User: What chemical problem does this site on virulence-associated protein E, from Alphaproteobacteria, pose for an 87-residue minibinder?

Target sequence: MRFQPTSETLTIVARLGGHWNGRYALVPCPAHEDRTPSLSIRQGRHSILVHCFAGCDGGDVMRAIRHVLGHPVSSQRALPVPANNRTAPFQRLWSEGGAIAGTLAHRYLREIRGITLLPPDVRFHPACPMGRGPAPRRLPALLVGVFDAQRLIAIQRLFLDPITGQRTHRMMLGNSRGGTWPASFAGDTMRIAEGFETACAYRQLSGREAGTCFGLRNFAGFAVGSGIRQVILLPDNDQEGAQAASAAVAARQSPKVPFAIERCPTDFNDWADMIRPDRYRPAA

Starting binder: MVSYANMTKAERKEALEDLFDRYLEYDEDFQRDVLKLVDLDLAEMSLDELEDALDEIAKKYSPVDPDLVEYVYMYLAMMIRQLKAAR

Computed backbone of the complex, before any changes:
Amino acid sequence: MRFQPTSETLTIVARLGGHWNGRYALVPCPAHEDRTPSLSIRQGRHSILVHCFAGCDGGDVMRAIRHVLGHPVSSQRALPVPANNRTAPFQRLWSEGGAIAGTLAHRYLREIRGITLLPPDVRFHPACPMGRGPAPRRLPALLVGVFDAQRLIAIQRLFLDPITGQRTHRMMLGNSRGGTWPASFAGDTMRIAEGFETACAYRQLSGREAGTCFGLRNFAGFAVGSGIRQVILLPDNDQEGAQAASAAVAARQSPKVPFAIERCPTDFNDWADMIRPDRYRPAA
Amino acid sequence: MVSYANMTKAERKEALEDLFDRYLEYDEDFQRDVLKLVDLDLAEMSLDELEDALDEIAKKYSPVDPDLVEYVYMYLAMMIRQLKAAR
């Protein structure tokens, strides 16, 4: 929930050499010597919320602010910003979504990506808001659920051009850290690709279950279900994928749940490239 | 004050990843290309070059929230300044 700035907050921002832009302020941090703005100030219900990009401790920042003011910071209660300025929560957008069969999302998967095996835990939203504000742009979107222990924690939104069906944007909504798609695995082996389309392609080509952790950086931290006895990482055939997968194996290897790597055939960067129609493949 | 100059590239990327997680809404391809900037020789990059690189990435994935671009700039600029100061 966001709050309107109190008069004290506006005074603090001005004294530190900044000004409120309607949502927050950036000011020089008083807790370290820097003339460049490095401190974000936001309005909380009962106090300001501070974050120093140079890594200063929040308590040190607050102490320095009190020193600059020459008096204690008062505890004014802030008024909330009206709800119509909020991005729609991912739970609501997920609930508004429906089956993908016969939709633009199904055409995207089948015709542009070559994915004919229908994925689980996806929905279609015919007019999904993109971005923040009172009147965000709205586009049709394929919604991919992000789960932790079968609990929805975020959605990946694949926005689609309503004329061509091509993906225009890939946007996360919610905190996806630790999450995976699909919500559950039936077997005891969890195979995890870098991306959703790659996982879908792997499922189609291999006949095995596969999912995604929504990016190579998440190999290190995605949740492993209690019934899983083995994890197999499916990195792309590039240096970044190989390095991230090897690092995740090294960090997460255990006798209870061993981690291994399965590589895509060397002729392709990833499993999705193996099934993508030639017309839609990226140039080499 | 945290010293980015004493961090590995992976640790610097984690600081940016934490920003994106707290921001809660972002273009994933914008994020990917921003994280690749950490792999460059930041000590040799000017702040003007950083600004140009971020503007190019934001334009490529337009629209990107300008507040998010500004926060990303602030993190990377601090990393550059600290790396230059440590030389």

Model: The site mixes many arginines with exposed backbone and nonpolar side chains. A binder has to accommodate positive charge and cover greasy surface while replacing the hydrogen bonds that buried polar groups would otherwise make with water. All structures and outcomes here are computed, so they are plausible estimates rather than measurements.

User: What does R81I do in the binder's fourth helix?

Model: R81I brings a predicted gain and is carried forward. The arginine hydrogen-bonds to target T36, whereas isoleucine only grazes target Y24. The binder shifts, pairing its V2 backbone with target F53 and its D48 with target R23, while its D18 loses a salt bridge to target R177. The benefit may come from this new seating more than from isoleucine's own contact.

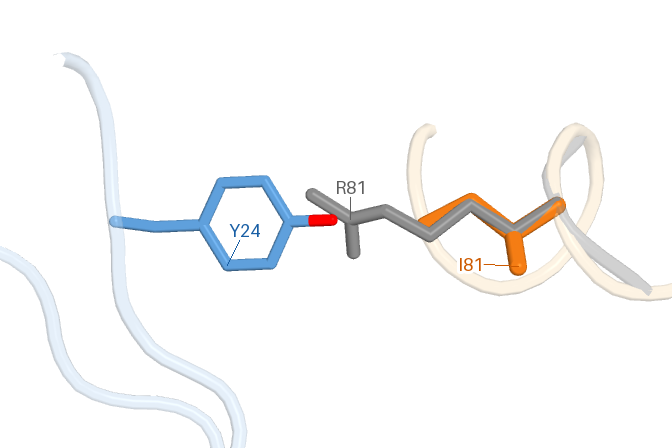
R81I beside target Y24, with the old binder laid onto the new pose, the old side chain gray, the new one orange and target residues blue. Throughout, dashed lines are the polar contacts of just the one model drawn; the text goes by what most predictions agree on, which may be fewer bonds.

User: And M74I, in the same helix?

Model: M74I is inferior by the score to the best design so far. Methionine lies against target R42 and L49, but isoleucine finds no lasting partner, and the binder moves, losing contacts from its N-terminus to target S38 and F53. A shorter, branched side chain probably cannot match methionine's reach.

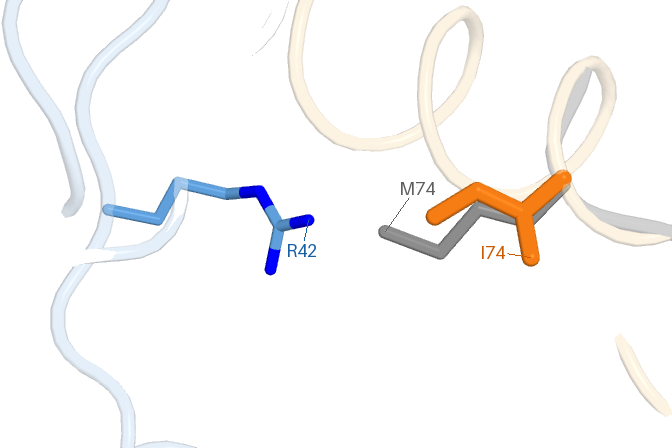
M74I near target R42, with the old binder overlaid on the new pose.

User: How does Q31A fare in the second helix?

Model: Q31A is predicted to weaken binding greatly. Glutamine hydrogen-bonds to target R217, and alanine has neither the length nor the polar group to do so, which suggests that this bond is valuable.

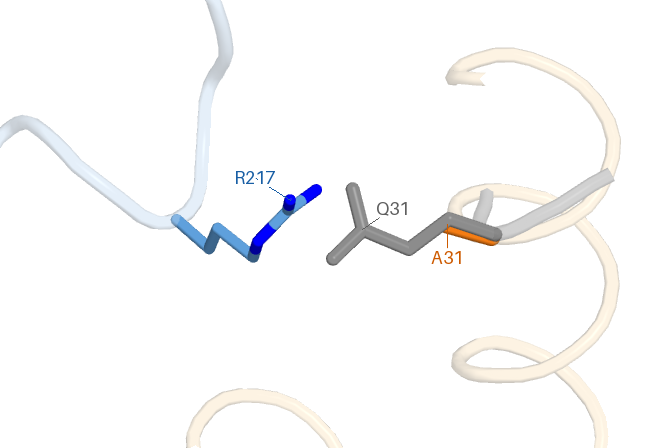
Q31A with target R217.

User: What about Y23D/E28W, in the first and second helices?

Model: Y23D/E28W gives a large predicted loss. Before the change, binder Y23 touches target P80 and R132, while E28 hydrogen-bonds to target Q156 and pairs its backbone with R170. Afterward the binder cannot be placed reliably. Tryptophan may crowd a polar spot, but the pair does not reveal which change is responsible.

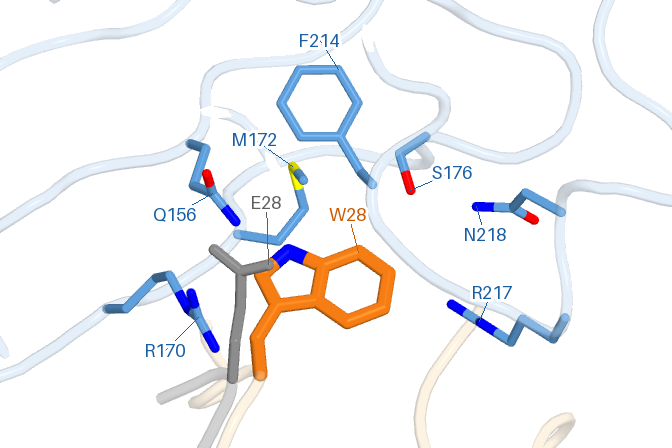
E28W among target residues including Q156, R170, M172 and R217.

User: What happens when E70R reverses a charge in the fourth helix?

Model: The E70R variant is expected to be a weaker binder. Glutamate forms a salt bridge with target R42, hydrogen-bonds to the backbone of target M1 and touches L49. Arginine keeps none of these, and the pose changes, plausibly because an attraction to R42 becomes a repulsion.

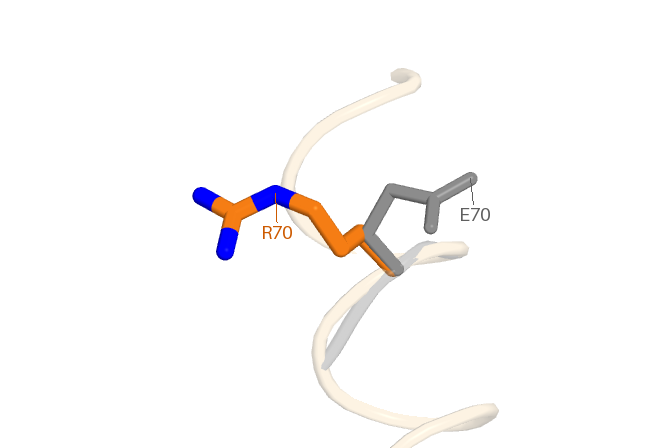
E70R, with the old binder superimposed on the new pose.

User: And Y23E on its own?

Model: Y23E is far inferior by the score. Glutamate retains the backbone hydrogen bond to target R132 and adds a salt bridge to R42, but gives up the ring's packing against P80 and R132. The binder repositions, and its L24 loses a backbone bond to target G174. A new charge pair apparently cannot compensate.

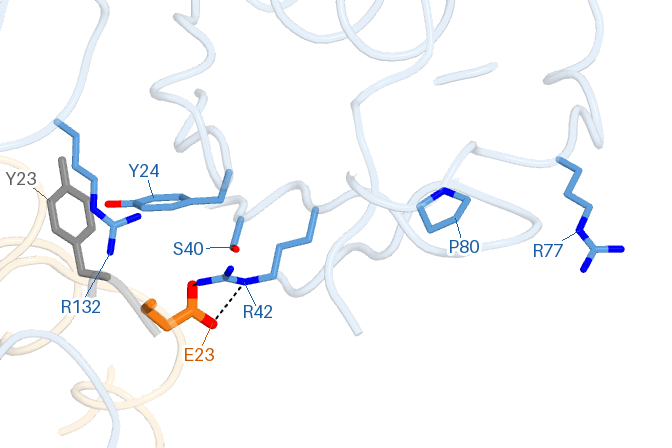
Y23E with target residues including R42, P80 and R132.

User: What does E14F/Q31A do?

Model: E14F/Q31A is predicted to weaken binding sharply. It removes both the salt bridge from binder E14 to target R177 and the hydrogen bond to target R217, and no dependable arrangement of the complex emerges. Q31A alone is already very costly, so phenylalanine's share is unknown.

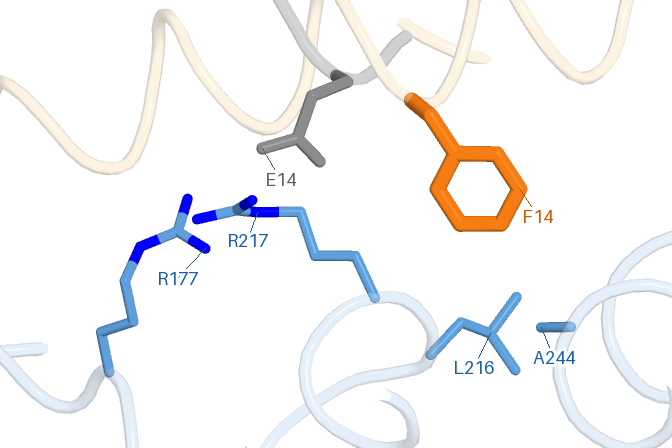
E14F with target R177, L216, R217 and A244.

User: How does an aromatic ring do at position 70, in E70Y?

Model: E70Y yields a predicted loss. Tyrosine only brushes target R42, and the shifted binder loses the bridge from its D48 to target R23. Since both a neutral and a positive replacement fall short, the missing carboxylate is the likely common cause.

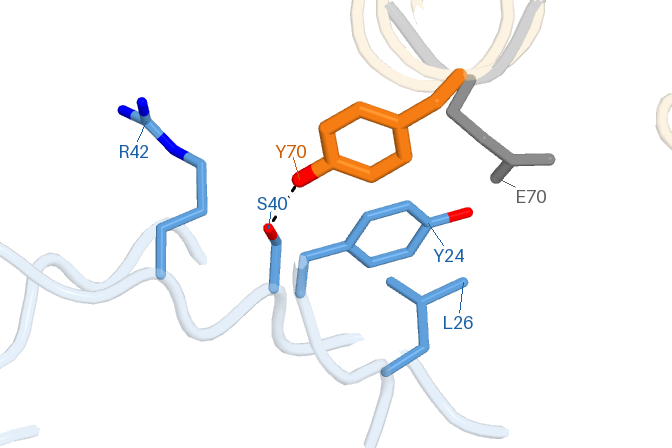
E70Y near target Y24, L26, S40 and R42, with the old binder laid over the new pose.

User: What about D18N/I81V, in the first and fourth helices?

Model: By the score, D18N/I81V is inferior. Asparagine hydrogen-bonds to target R177, which aspartate hardly reaches, while valine loses isoleucine's faint contact with target Y24. These contacts do not clearly explain the result, and neither change is isolated.

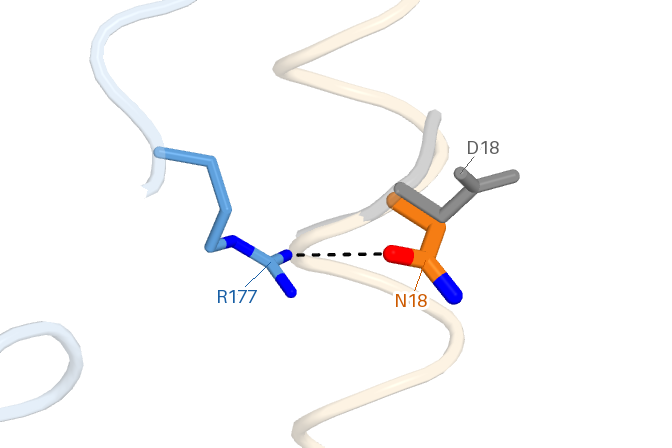
D18N with target R177.

User: What if Q31D places an acid near target R217?

Model: With Q31D, a much weaker binder is expected. Glutamine's hydrogen bond to R217 gives way to a complex too uncertain to interpret. Aspartate and alanine are both shorter than glutamine, so reach and geometry may matter more here than opposite charge.

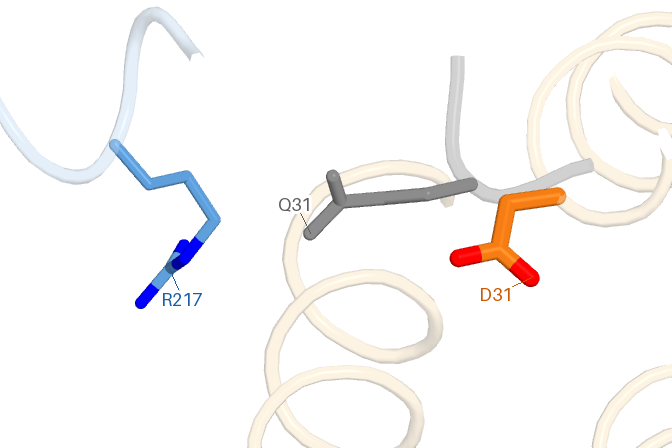
Q31D with target R217.

User: And E25S, in the binder's strand?

Model: E25S produces a large predicted loss. Glutamate bridges to target R157, hydrogen-bonds to the G131 backbone and rests against G131 and L173. Serine manages only a hydrogen bond to R157. The long, charged side chain seems necessary to engage these partners together.

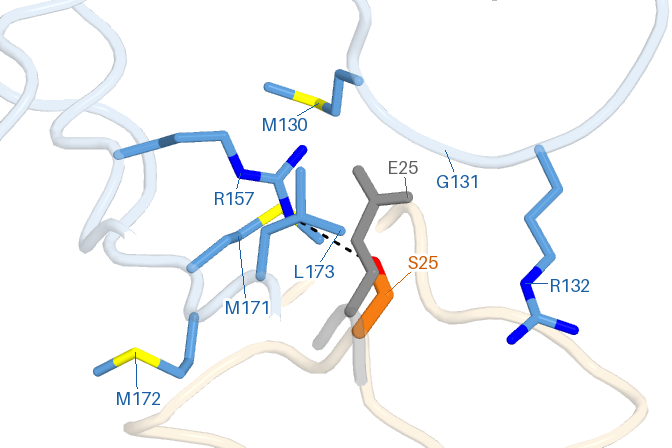
E25S among target residues including G131, R157 and L173.

User: What comes of Y71S in the fourth helix?

Model: Y71S is predicted to weaken binding substantially. The ring lies against target L49 and P80, whereas serine holds no persistent contact and the binder shifts. This nonpolar patch probably needs a large side chain to cover it.

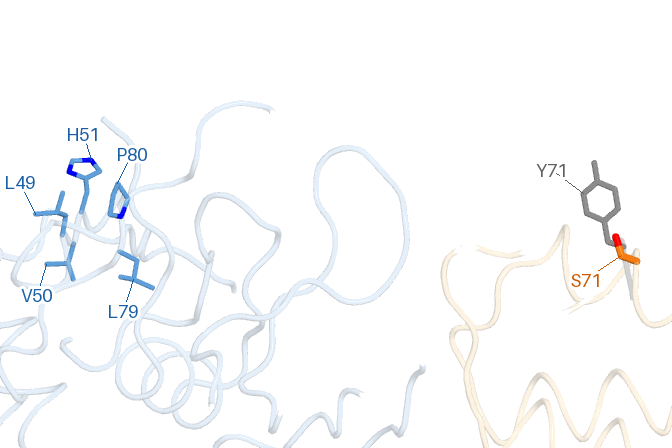
Y71S with target residues including L49, L79 and P80.

User: How about S62P, in a binder loop?

Model: S62P is far superior by the score and joins R81I in the best design so far. Both residues make the same backbone hydrogen bond to target H169. The new contacts lie elsewhere: binder M1 with target F53, binder Y23 with target R77, and binder L47 with target Y24. Proline restricts backbone motion, so it may hold the loop in a shape that seats the whole binder better.

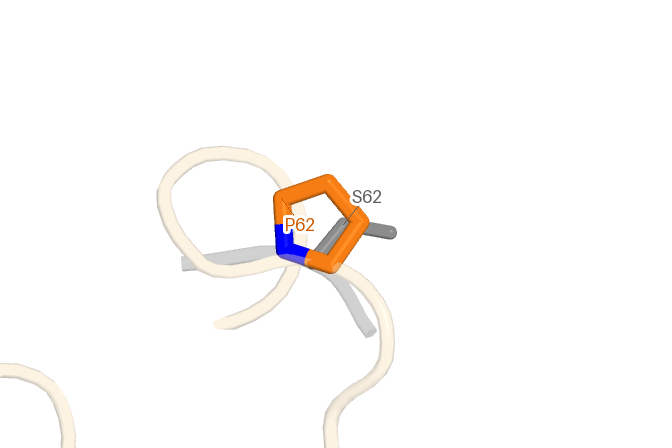
A close-up of S62P.

User: What does D55F do in the third helix?

Model: D55F leaves predicted binding about the same and is not kept. A hydrogen bond to the backbone of target M1 becomes a glancing touch of that residue, suggesting that neither interaction contributes much.

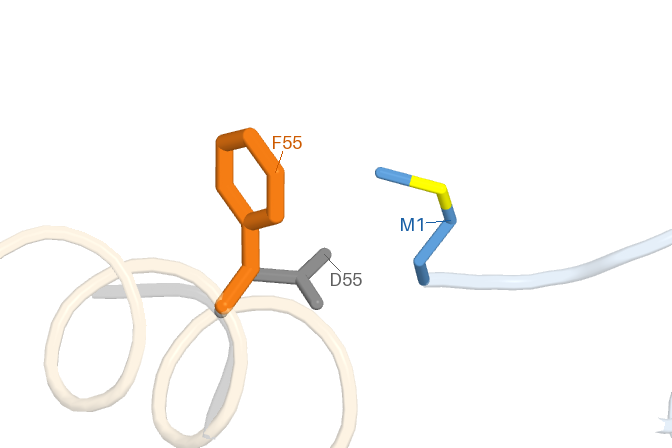
D55F with target M1.

User: And E14R/E17Y, both in the first helix?

Model: E14R/E17Y is predicted to strengthen binding, and both changes are carried forward. Position 14 loses its salt bridge to target R177 and gains no stable partner. At 17, tyrosine rests against target R217 as glutamate does, but without the salt bridge, and binder E51 also loses its bridge to target R23. An aromatic ring can pair well with arginine's flat, charged end, but the contacts do not readily explain the gain, and neither change can be credited alone.

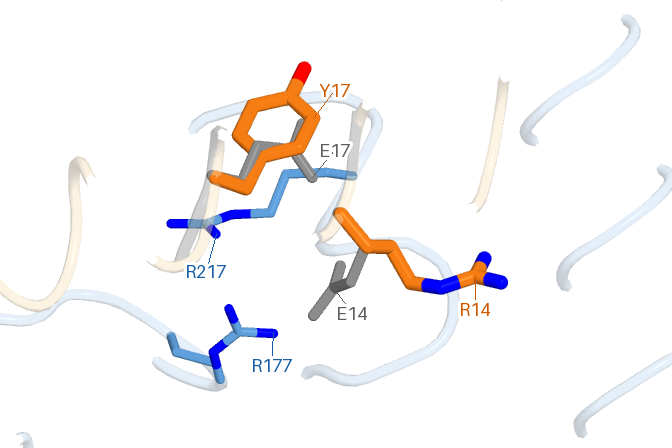
E14R/E17Y with target R177 and R217.

User: What about P62S/Y75L?

Model: P62S/Y75L is expected to be a far weaker binder than the best design so far. Position 62 keeps its backbone bond to target H169. Leucine at 75 still touches target F53 but loses tyrosine's hydrogen bond and packing with H51. Undoing the favorable proline could account for much of the loss, so leucine's own cost is uncertain.

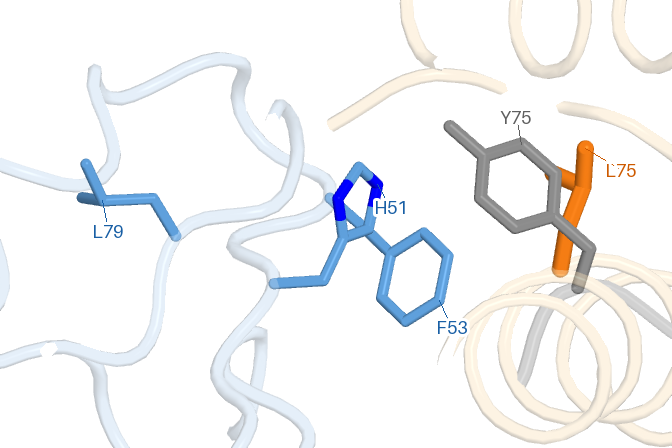
Y75L with target H51, F53 and L79.

User: Which design comes out best overall?

Model: The one carrying E14R/E17Y/S62P/R81I, a large predicted gain over the start, with a confidently modelled interface.

Its sequence: MVSYANMTKAERKRALYDLFDRYLEYDEDFQRDVLKLVDLDLAEMSLDELEDALDEIAKKYPPVDPDLVEYVYMYLAMMIIQLKAAR

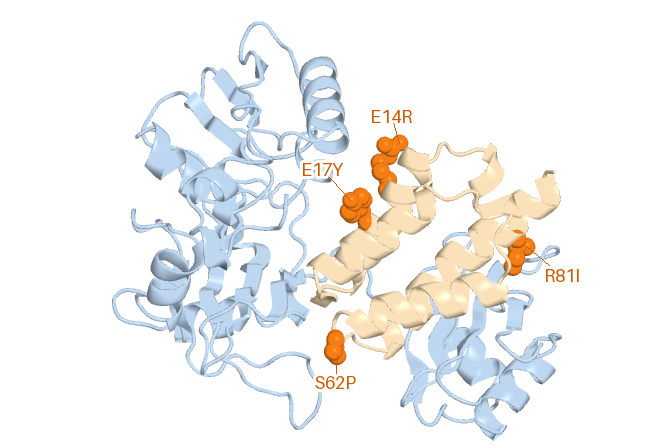
The whole final complex, with the target pale blue, the binder pale orange and side chains that differ from the start as orange spheres.

User: So what does this target want from a binder?

Model: The predictions favor precisely placed polar groups: glutamate at binder position 25 for target R157, glutamate at 70 for R42, and glutamine at 31, which reaches R217 in an earlier design although that contact is absent from the final interface. Binder L24, Y26 and E28 add backbone pairing with target G174, M172 and R170.

They also favor substantial packing side chains: tyrosine at binder position 23 near target R77, tyrosine at 71 over L49, and flexible methionine at 74 along R42 and L49. Proline is preferred at 62, and isoleucine over arginine at 81. Support for binder Y17 against target R217, and Y75 against H51, comes only from paired changes.

The changes to avoid are shortening the polar contacts, stripping the rings at 23 and 71, and replacing the acid at 70. Nor do the predictions favor adding acids simply because the target is rich in arginine: at binder positions 23 and 31, fit appears to count for more than charge.